Substitutions in a minibinder against a Frondihabitans SUKH-4 immunity protein

The target is the SUKH-4 immunity protein of a Frondihabitans toxin-antitoxin system.

Target sequence: MAGDARFGIELDEHSGETHPGDGPAETQLVAGEEMSIVGHVWSRDAERIVQAPDGRVLIIDPSGANPALLNTGLDKTEAFLEAFRVFYLGDRPPVVPQMTVAEARERLAALQRGETLADPVAPAAAPRADRVAILRQTLTEQDAMSIAPGTWWSRILQRPEFDA

Starting binder: SLSLVERRLANGEEHSAELFRDDRGRWELRLRIVVRGKFFPIVIPIYSERSFERKIRELRELFPEFADTLRSYRDVVFREMRR

Computed backbone of the complex, before any changes:
């Protein structure tokens, strides 16, 4: 399973952009409006992820019925996937050192200030409750509308691992 | 995994980048960068060409020459992810 197997979300590699050598963007009619197909949930025959002309990202069934907001923009969908990835890393933290670009920025700044740096370590698992709080704060900061009651992500957040 | 960059500098510093598919099927770049003897093991998840370009811009603020080199492999990265 590609993308985020826990949610079934898979974004097309060219989503939101047109590139030389690509064929025409695939589209689908949704409530009378032509939208770009940018991915799927589980399979393209199960649910599709589409982007409206105004930038909203929606989940639809293949017929175009029952559209549901996923995120207010495709960059927000990507930010959500990253936030959940960070959360789940705490359940099975990698055994090797790693850091994000943001962490590397802070580490490089400290080095440039002449501070003593510890060796990088594998991420330590924080208690799940702390990680849930950080996750929810991040999602709210990135795209609060997309986690309001009744949204697709709000149903994901009802899963037991988020009941911290 | 696909090795994209492997470079050992005269001062013993090592810079490398590898395209890797994790155990959940998600793609990421694994970077190993050494500056003044200090190790920066950076992981960059890749969801799209848009996210790749955004992350390269962020990386460029820190390691401009390495980021430019990595960006030159954009087509190789996305061709491999399509397989």
């Amino acid at each position: 399973m590609a993308g985020d197997a826990r949610f079934g979300i898979e974004l097309d590699e060219h989503s939101g952009e047109t590139h030389p050598g690509d064929g025409p963007a695939e589209t689908q009619l949704v409530a009378g409006e032509e939208m770009s197909i940018v991915g799927h949930v589980w399979s393209r025959d199960a649910e599709r992820i589409v982007q409206a002309p105004d930038g909203r990202v929606l989940i639809i069934d293949p017929s175009g019925a029952n559209p549901a907001l996923l995120n207010t923009g495709l960059d927000k969908t990507e930010a959500f996937l990253e936030a959940f990835r960070v959360f789940y890393l705490g359940d099975r933290p990698p055994v090797v050192p790693q850091m994000t670009v943001a962490e590397a920025r802070e580490r490089l700044a400290a080095l440039q200030r002449g501070e003593t740096l510890a060796d990088p370590v594998a991420p330590a698992a924080a208690p799940r409750a702390d990680r849930v709080a950080i996750l929810r704060q991040t999602l709210t900061e990135q795209d609060a509308m997309s986690i309001a009651p009744g949204t697709w992500w709000s149903r994901i957040l009802q899963r037991p691992e988020f009941d911290a | 995994s696909l090795s994209l960059v492997e470079r050992r500098l005269a001062n013993g510093e090592e810079h490398s980048a590898e395209l890797f598919r994790d155990d959940r099927g998600r793609w990421e770049l694994r970077l190993r960068i050494v500056v003044r003897g200090k190790f920066f093991p950076i992981v960059i998840p890749i969801y799209s060409e848009r996210s790749f370009e955004r992350k390269i811009r962020e990386l460029r603020e820190l390691f401009p020459e390495f980021a430019d080199t990595l960006r030159s492999y954009r087509d190789v990265v996305f061709r491999e992810m399509r397989r």

All structures and outcomes here come from computational predictions evaluated at the interface, not from measurements.

Round 1 changes binder Leu62 to Ile, in the first helix, and predicted binding is about the same. Both isomers rest against target Ala104, Arg105 and Leu108, so this helical patch seems indifferent to where the side chain branches. Leu62 stays.

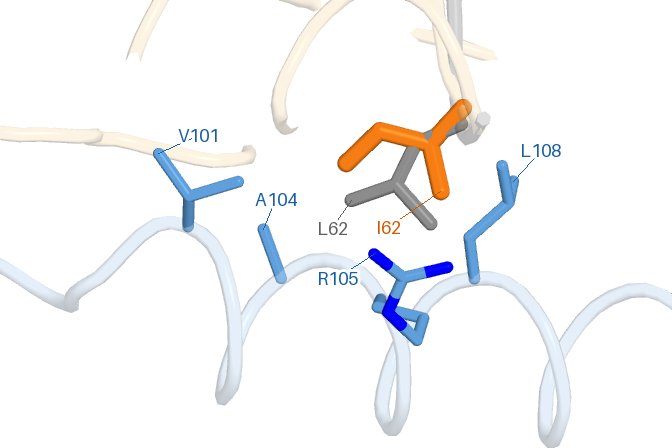
Binder Leu62 (gray) to Ile (orange), with target Val101, Ala104, Arg105 and Leu108 in blue. Only one of the repeated predictions is pictured each time, with dashes for its possible hydrogen bonds; the discussion ignores those that don't recur across predictions.

Round 2 changes the binder's loop residue Tyr47 to Phe, with little predicted effect. Tyrosine touches target Leu81 and Glu82 and hydrogen-bonds to the Glu82 backbone. Phenylalanine, lacking the hydroxyl, holds no stable contact, which suggests these interactions add little. The starting design stands.

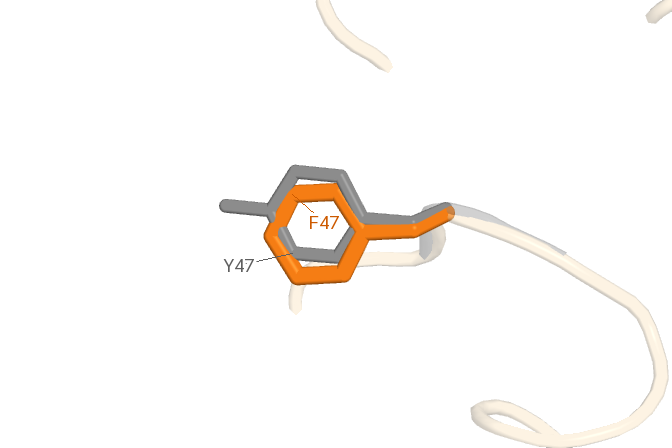
Tyr47 to Phe, with the old binder overlaid on the new pose and no target residue near enough to draw.

Round 3 combines Asp23 to Ala, Arg24 to Ile and Arg74 to Leu. The calculation is indifferent, and none is kept. Ile24 removes a positive charge near target Arg6 and Arg92 and meets target Arg85. However, Ala23 loses a salt bridge to target Arg92, and Leu74 a hydrogen bond to target His19. These effects may cancel.

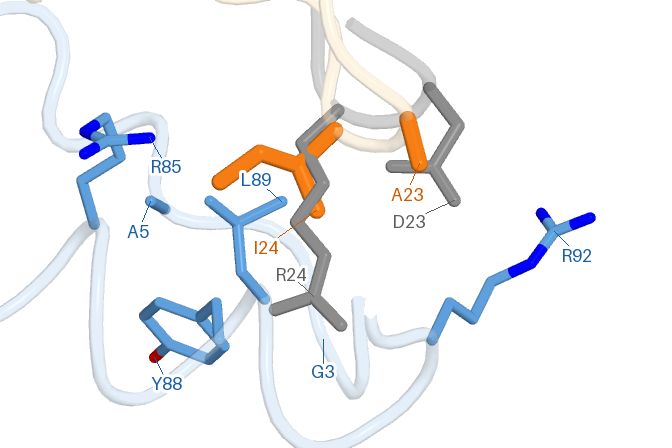
Arg24 to Ile and Asp23 to Ala, old binder overlaid on the new pose, near target Arg85, Leu89 and Arg92.

Round 4 changes Arg24 to Tyr alone and gives a predicted gain. The arginine in this binder loop sits close to target Arg6 and Arg92, whereas the neutral ring lies against Arg6. Relief of charge repulsion is a likely reason. This becomes the best design so far.

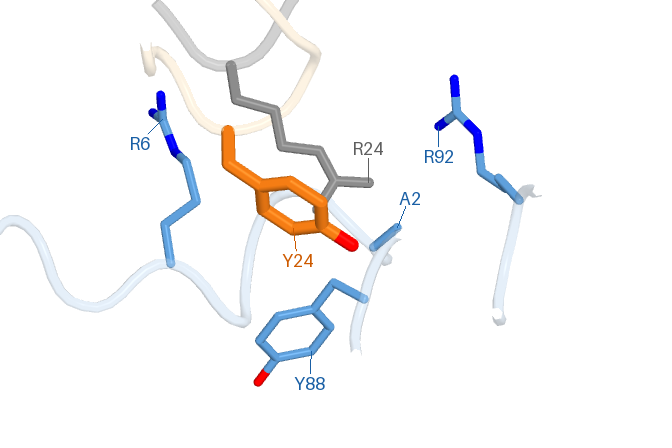
Arg24 to Tyr, near target Arg6, Tyr88 and Arg92.

Round 5 combines Arg36 to Leu, Phe40 to Ile and Tyr47 to Arg, and the modelled interface deteriorates sharply. Leu36 loses a hydrogen bond to the backbone of target Leu111, the smaller Ile40 no longer reaches that leucine, and Arg47 gives up target Leu81 and Glu82. The binder also shifts position. Blame cannot be assigned to one substitution, and all are dropped.

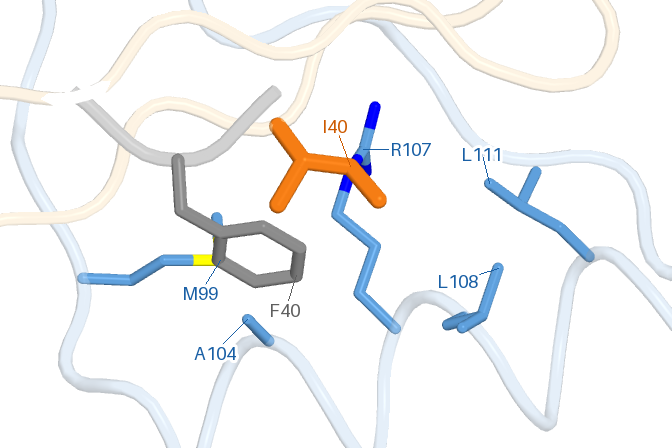
Phe40 to Ile, among target Ala104, Arg107, Leu108 and Leu111.

Round 6 repeats Leu62 to Ile, now with Tyr24 present, and again predicted binding hardly moves. Isoleucine covers the same target Ala104, Arg105 and Leu108 as leucine, which is retained.

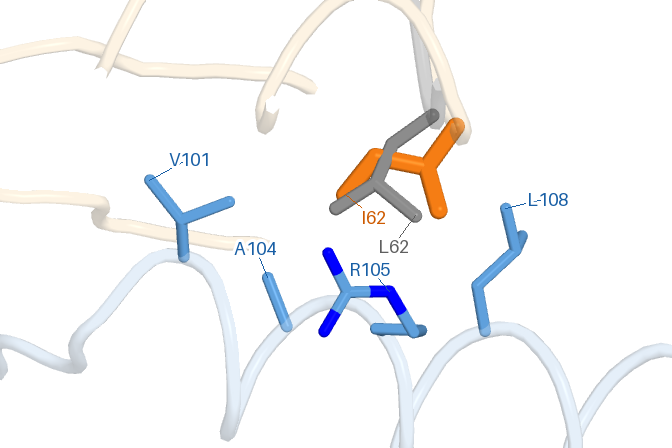
Leu62 to Ile, beside target Ala104, Arg105 and Leu108.

Round 7 changes Phe40 to Gln, in the binder's fourth strand, and predicted binding is weaker. The ring lies across target Ala104, Arg107, Leu108 and Leu111, while glutamine offers only a hydrogen bond to Arg107. A polar amide appears to be poor cover for this largely nonpolar surface, so Phe40 stays.

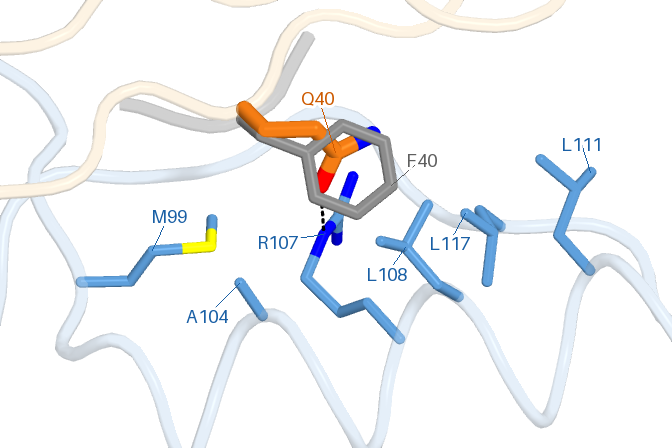
Phe40 to Gln, among target Ala104, Arg107, Leu108 and Leu111.

Round 8 combines Tyr24 to Glu, Pro41 to Phe and Ile42 to Ser, for a large predicted loss. The binder cannot be placed reliably, so its new contacts are unknown. Beforehand, Pro41 nestles among target Pro97, Gln98, Met99 and Pro120, pairing with the Met99 backbone, and Ile42 meets target Val101 and Ala104. Disruption of this strand's fit is plausible but unproven. The set is discarded.

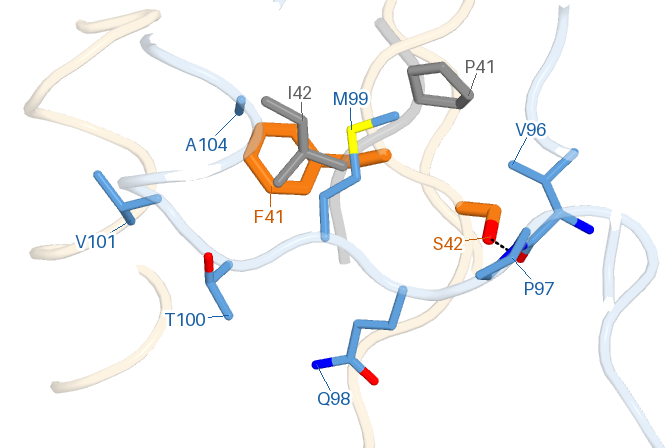
Pro41 to Phe and Ile42 to Ser, along target Val96 through Val101 and Ala104.

Round 9 changes Tyr24 to Met and comes out about level in the calculation. Methionine only grazes target Ala5 and Arg6, which suggests that removing the binder's arginine matters more than the ring's contact with Arg6. Tyr24 remains.

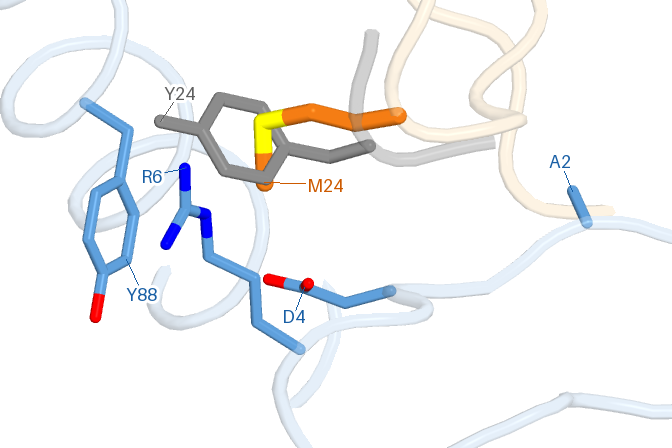
Tyr24 to Met, near target Asp4, Arg6 and Tyr88.

Round 10 changes Arg36 to Gly, with no clear predicted gain or loss. This binder loop position gives up both its packing and its hydrogen bond with target Leu111, so these look dispensable. The substitution is not adopted.

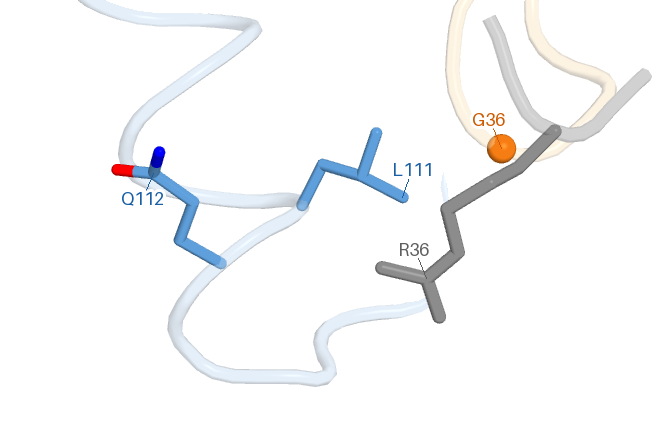
Arg36 to Gly, beside target Leu111 and Gln112.

Round 11 changes Phe63 to Val, in another binder loop, and predicted binding holds steady. The shorter side chain loses touch with target Leu108, perhaps at little cost because binder Phe40 and Leu62 also cover it. Phe63 is retained.

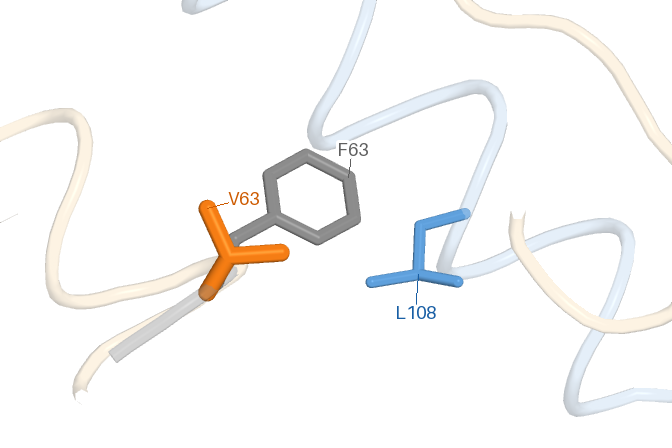
Phe63 to Val, beside target Leu108.

Round 12 changes Val43 to Trp, in the fourth strand, and is neither favored nor disfavored by the calculation. Tryptophan keeps the contact with target Gln98 and the backbone pairing with target Met99, and extends to target Pro94 and Val96. The extra packing brings no evident benefit, and Val43 stays.

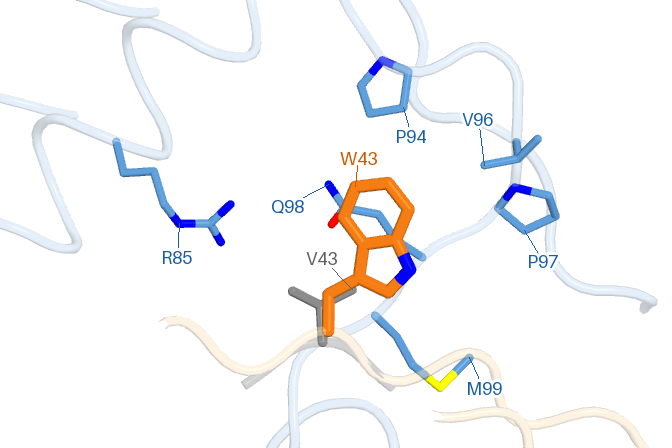
Val43 to Trp, near target Pro94, Val96, Gln98 and Met99.

Round 13 combines Tyr47 to Phe, Glu49 to Arg and Thr69 to Asp, and the modelled interface improves. Glu49, in the binder's first helix, sits near the like charges of target Glu13 and Glu17. Arginine keeps the backbone hydrogen bond to Glu13, adds a salt bridge to it, and lies against target His14 and Glu17. Phe47 meets target Glu78 and Leu81, while position 69 has no lasting contact either way. The charge reversal is the likeliest contributor, though it is not tested alone. All three enter the best design so far.

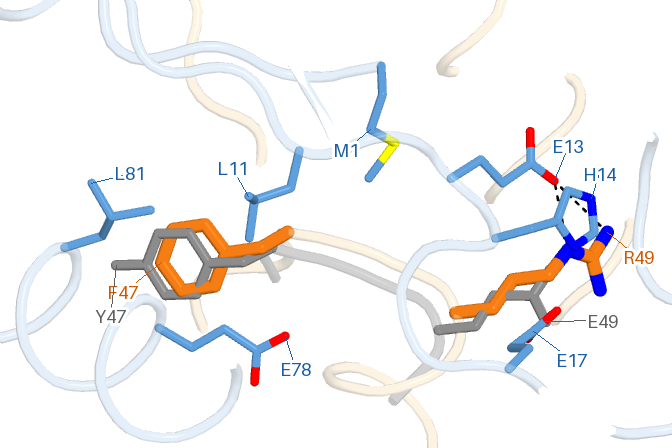
Tyr47 to Phe and Glu49 to Arg, with target Glu13, His14, Glu17, Glu78 and Leu81.

Round 14 changes Tyr24 to Glu, leaving predicted binding much as it was. Glutamate keeps the backbone hydrogen bond that Tyr24 now makes with target Ala5 and forms a salt bridge with target Arg6, possibly offset by repulsion from target Asp4. This tolerance points toward the strand substitutions as the trouble in round 8, although the background differs. Tyr24 stays.

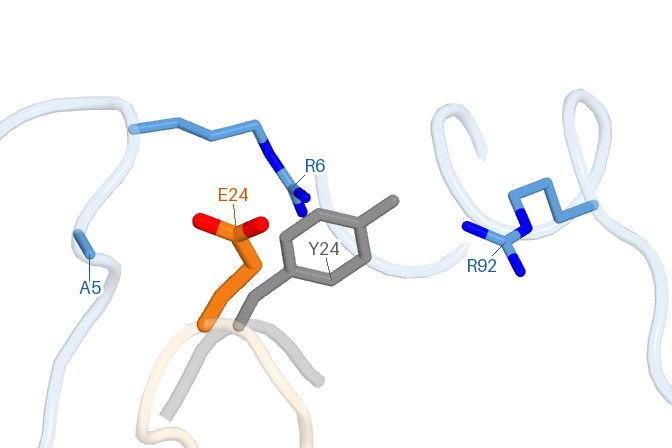
Tyr24 to Glu, near target Ala5, Arg6 and Arg92.

Round 15 combines Ser3 to Pro, Tyr24 to Phe and Arg49 to Glu, a set strongly disfavored by the calculation. Glu49 loses the salt bridge and backbone hydrogen bond to target Glu13. Phe24 still touches target Arg6 but no longer hydrogen-bonds to it or to Ala5. Position 3 has no stable target contact, though proline could disturb the binder's first strand. Any of these may contribute, and none is kept.

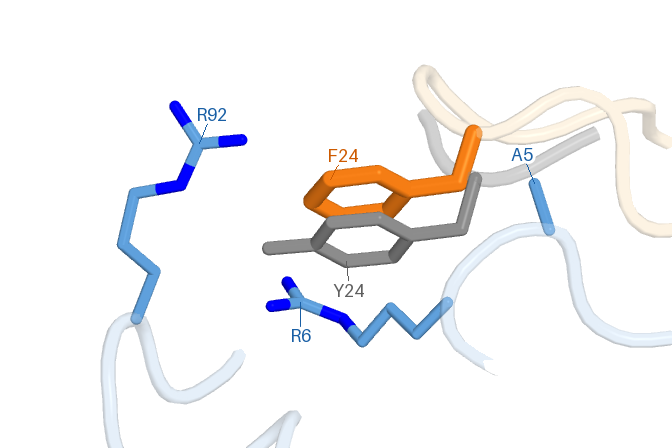
Tyr24 to Phe, near target Ala5, Arg6 and Arg92.

Round 16 changes Asp23 to Glu, and predicted binding is stronger. By this stage the loop aspartate no longer holds its original salt bridge to target Arg92. Glutamate restores it, probably because the extra methylene extends its reach. Elsewhere, binder Trp27 gains a hydrogen bond to the backbone of target Met1, and binder Arg50 pairs with target Asp75. This becomes the best design so far.

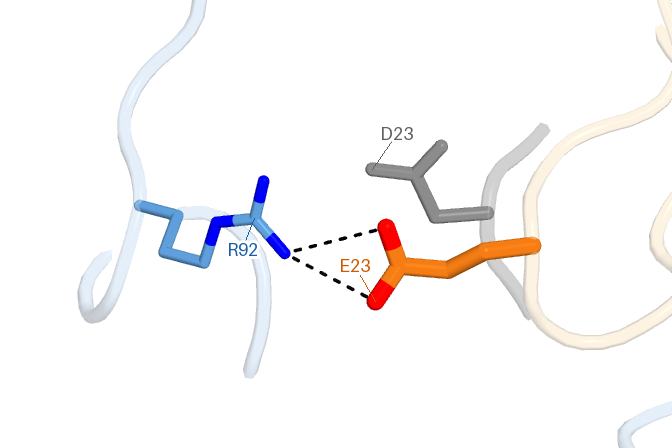
Asp23 to Glu, beside target Arg92.

Round 17 changes Phe78 to Ile, in the binder's second helix, and brings a large predicted loss. Both side chains touch target Glu13, so the local contacts do not explain it. Binder Trp27, Phe47 and Arg49 lose contacts with target Met1, Leu11 and Glu13 respectively, hinting that the ring supports the surrounding interface. Phe78 stays.

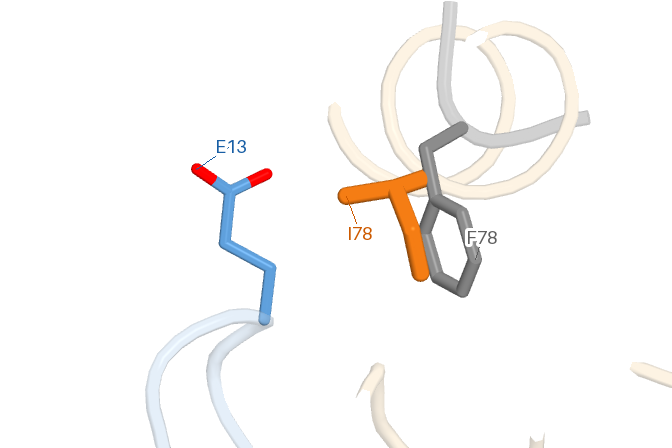
Phe78 to Ile, beside target Glu13.

The best design overall comes from round 16, with far stronger predicted binding than the start. It carries Asp23 to Glu, Arg24 to Tyr, Tyr47 to Phe, Glu49 to Arg and Thr69 to Asp.

Final binder: SLSLVERRLANGEEHSAELFRDEYGRWELRLRIVVRGKFFPIVIPIFSRRSFERKIRELRELFPEFADDLRSYRDVVFREMRR

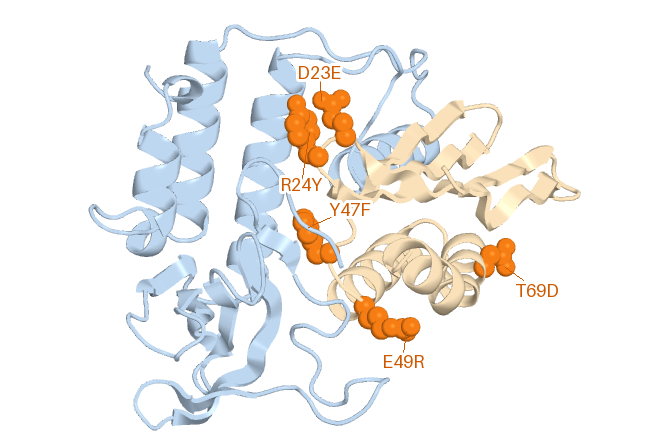
The final complex, with the target pale blue, the binder pale orange and side chains that differ from the start as orange spheres.

Against this target, the predictions favor a nonpolar binder strand that pairs with the backbone of target Met99. Binder Phe40 covers the target helix from Ala104 to Leu111, with binder Pro41 and Ile42 fitted alongside. They also favor matching local charge: a long acidic side chain at binder position 23 for target Arg92, a neutral or acidic one at 24 beside target Arg6, and probably arginine at 49 for target Glu13 and Glu17. At binder position 78, phenylalanine is strongly preferred to isoleucine.

Binder positions 36, 43, 62 and 63 tolerate the single substitutions tried, and 47 accepts either tyrosine or phenylalanine. The calculations argue against polar glutamine at 40, arginine at 24 and giving up the ring at 78. Less certainly, since the evidence comes from combined substitutions, they disfavor an acid at 49 and a bulky residue at 41 together with a small polar one at 42.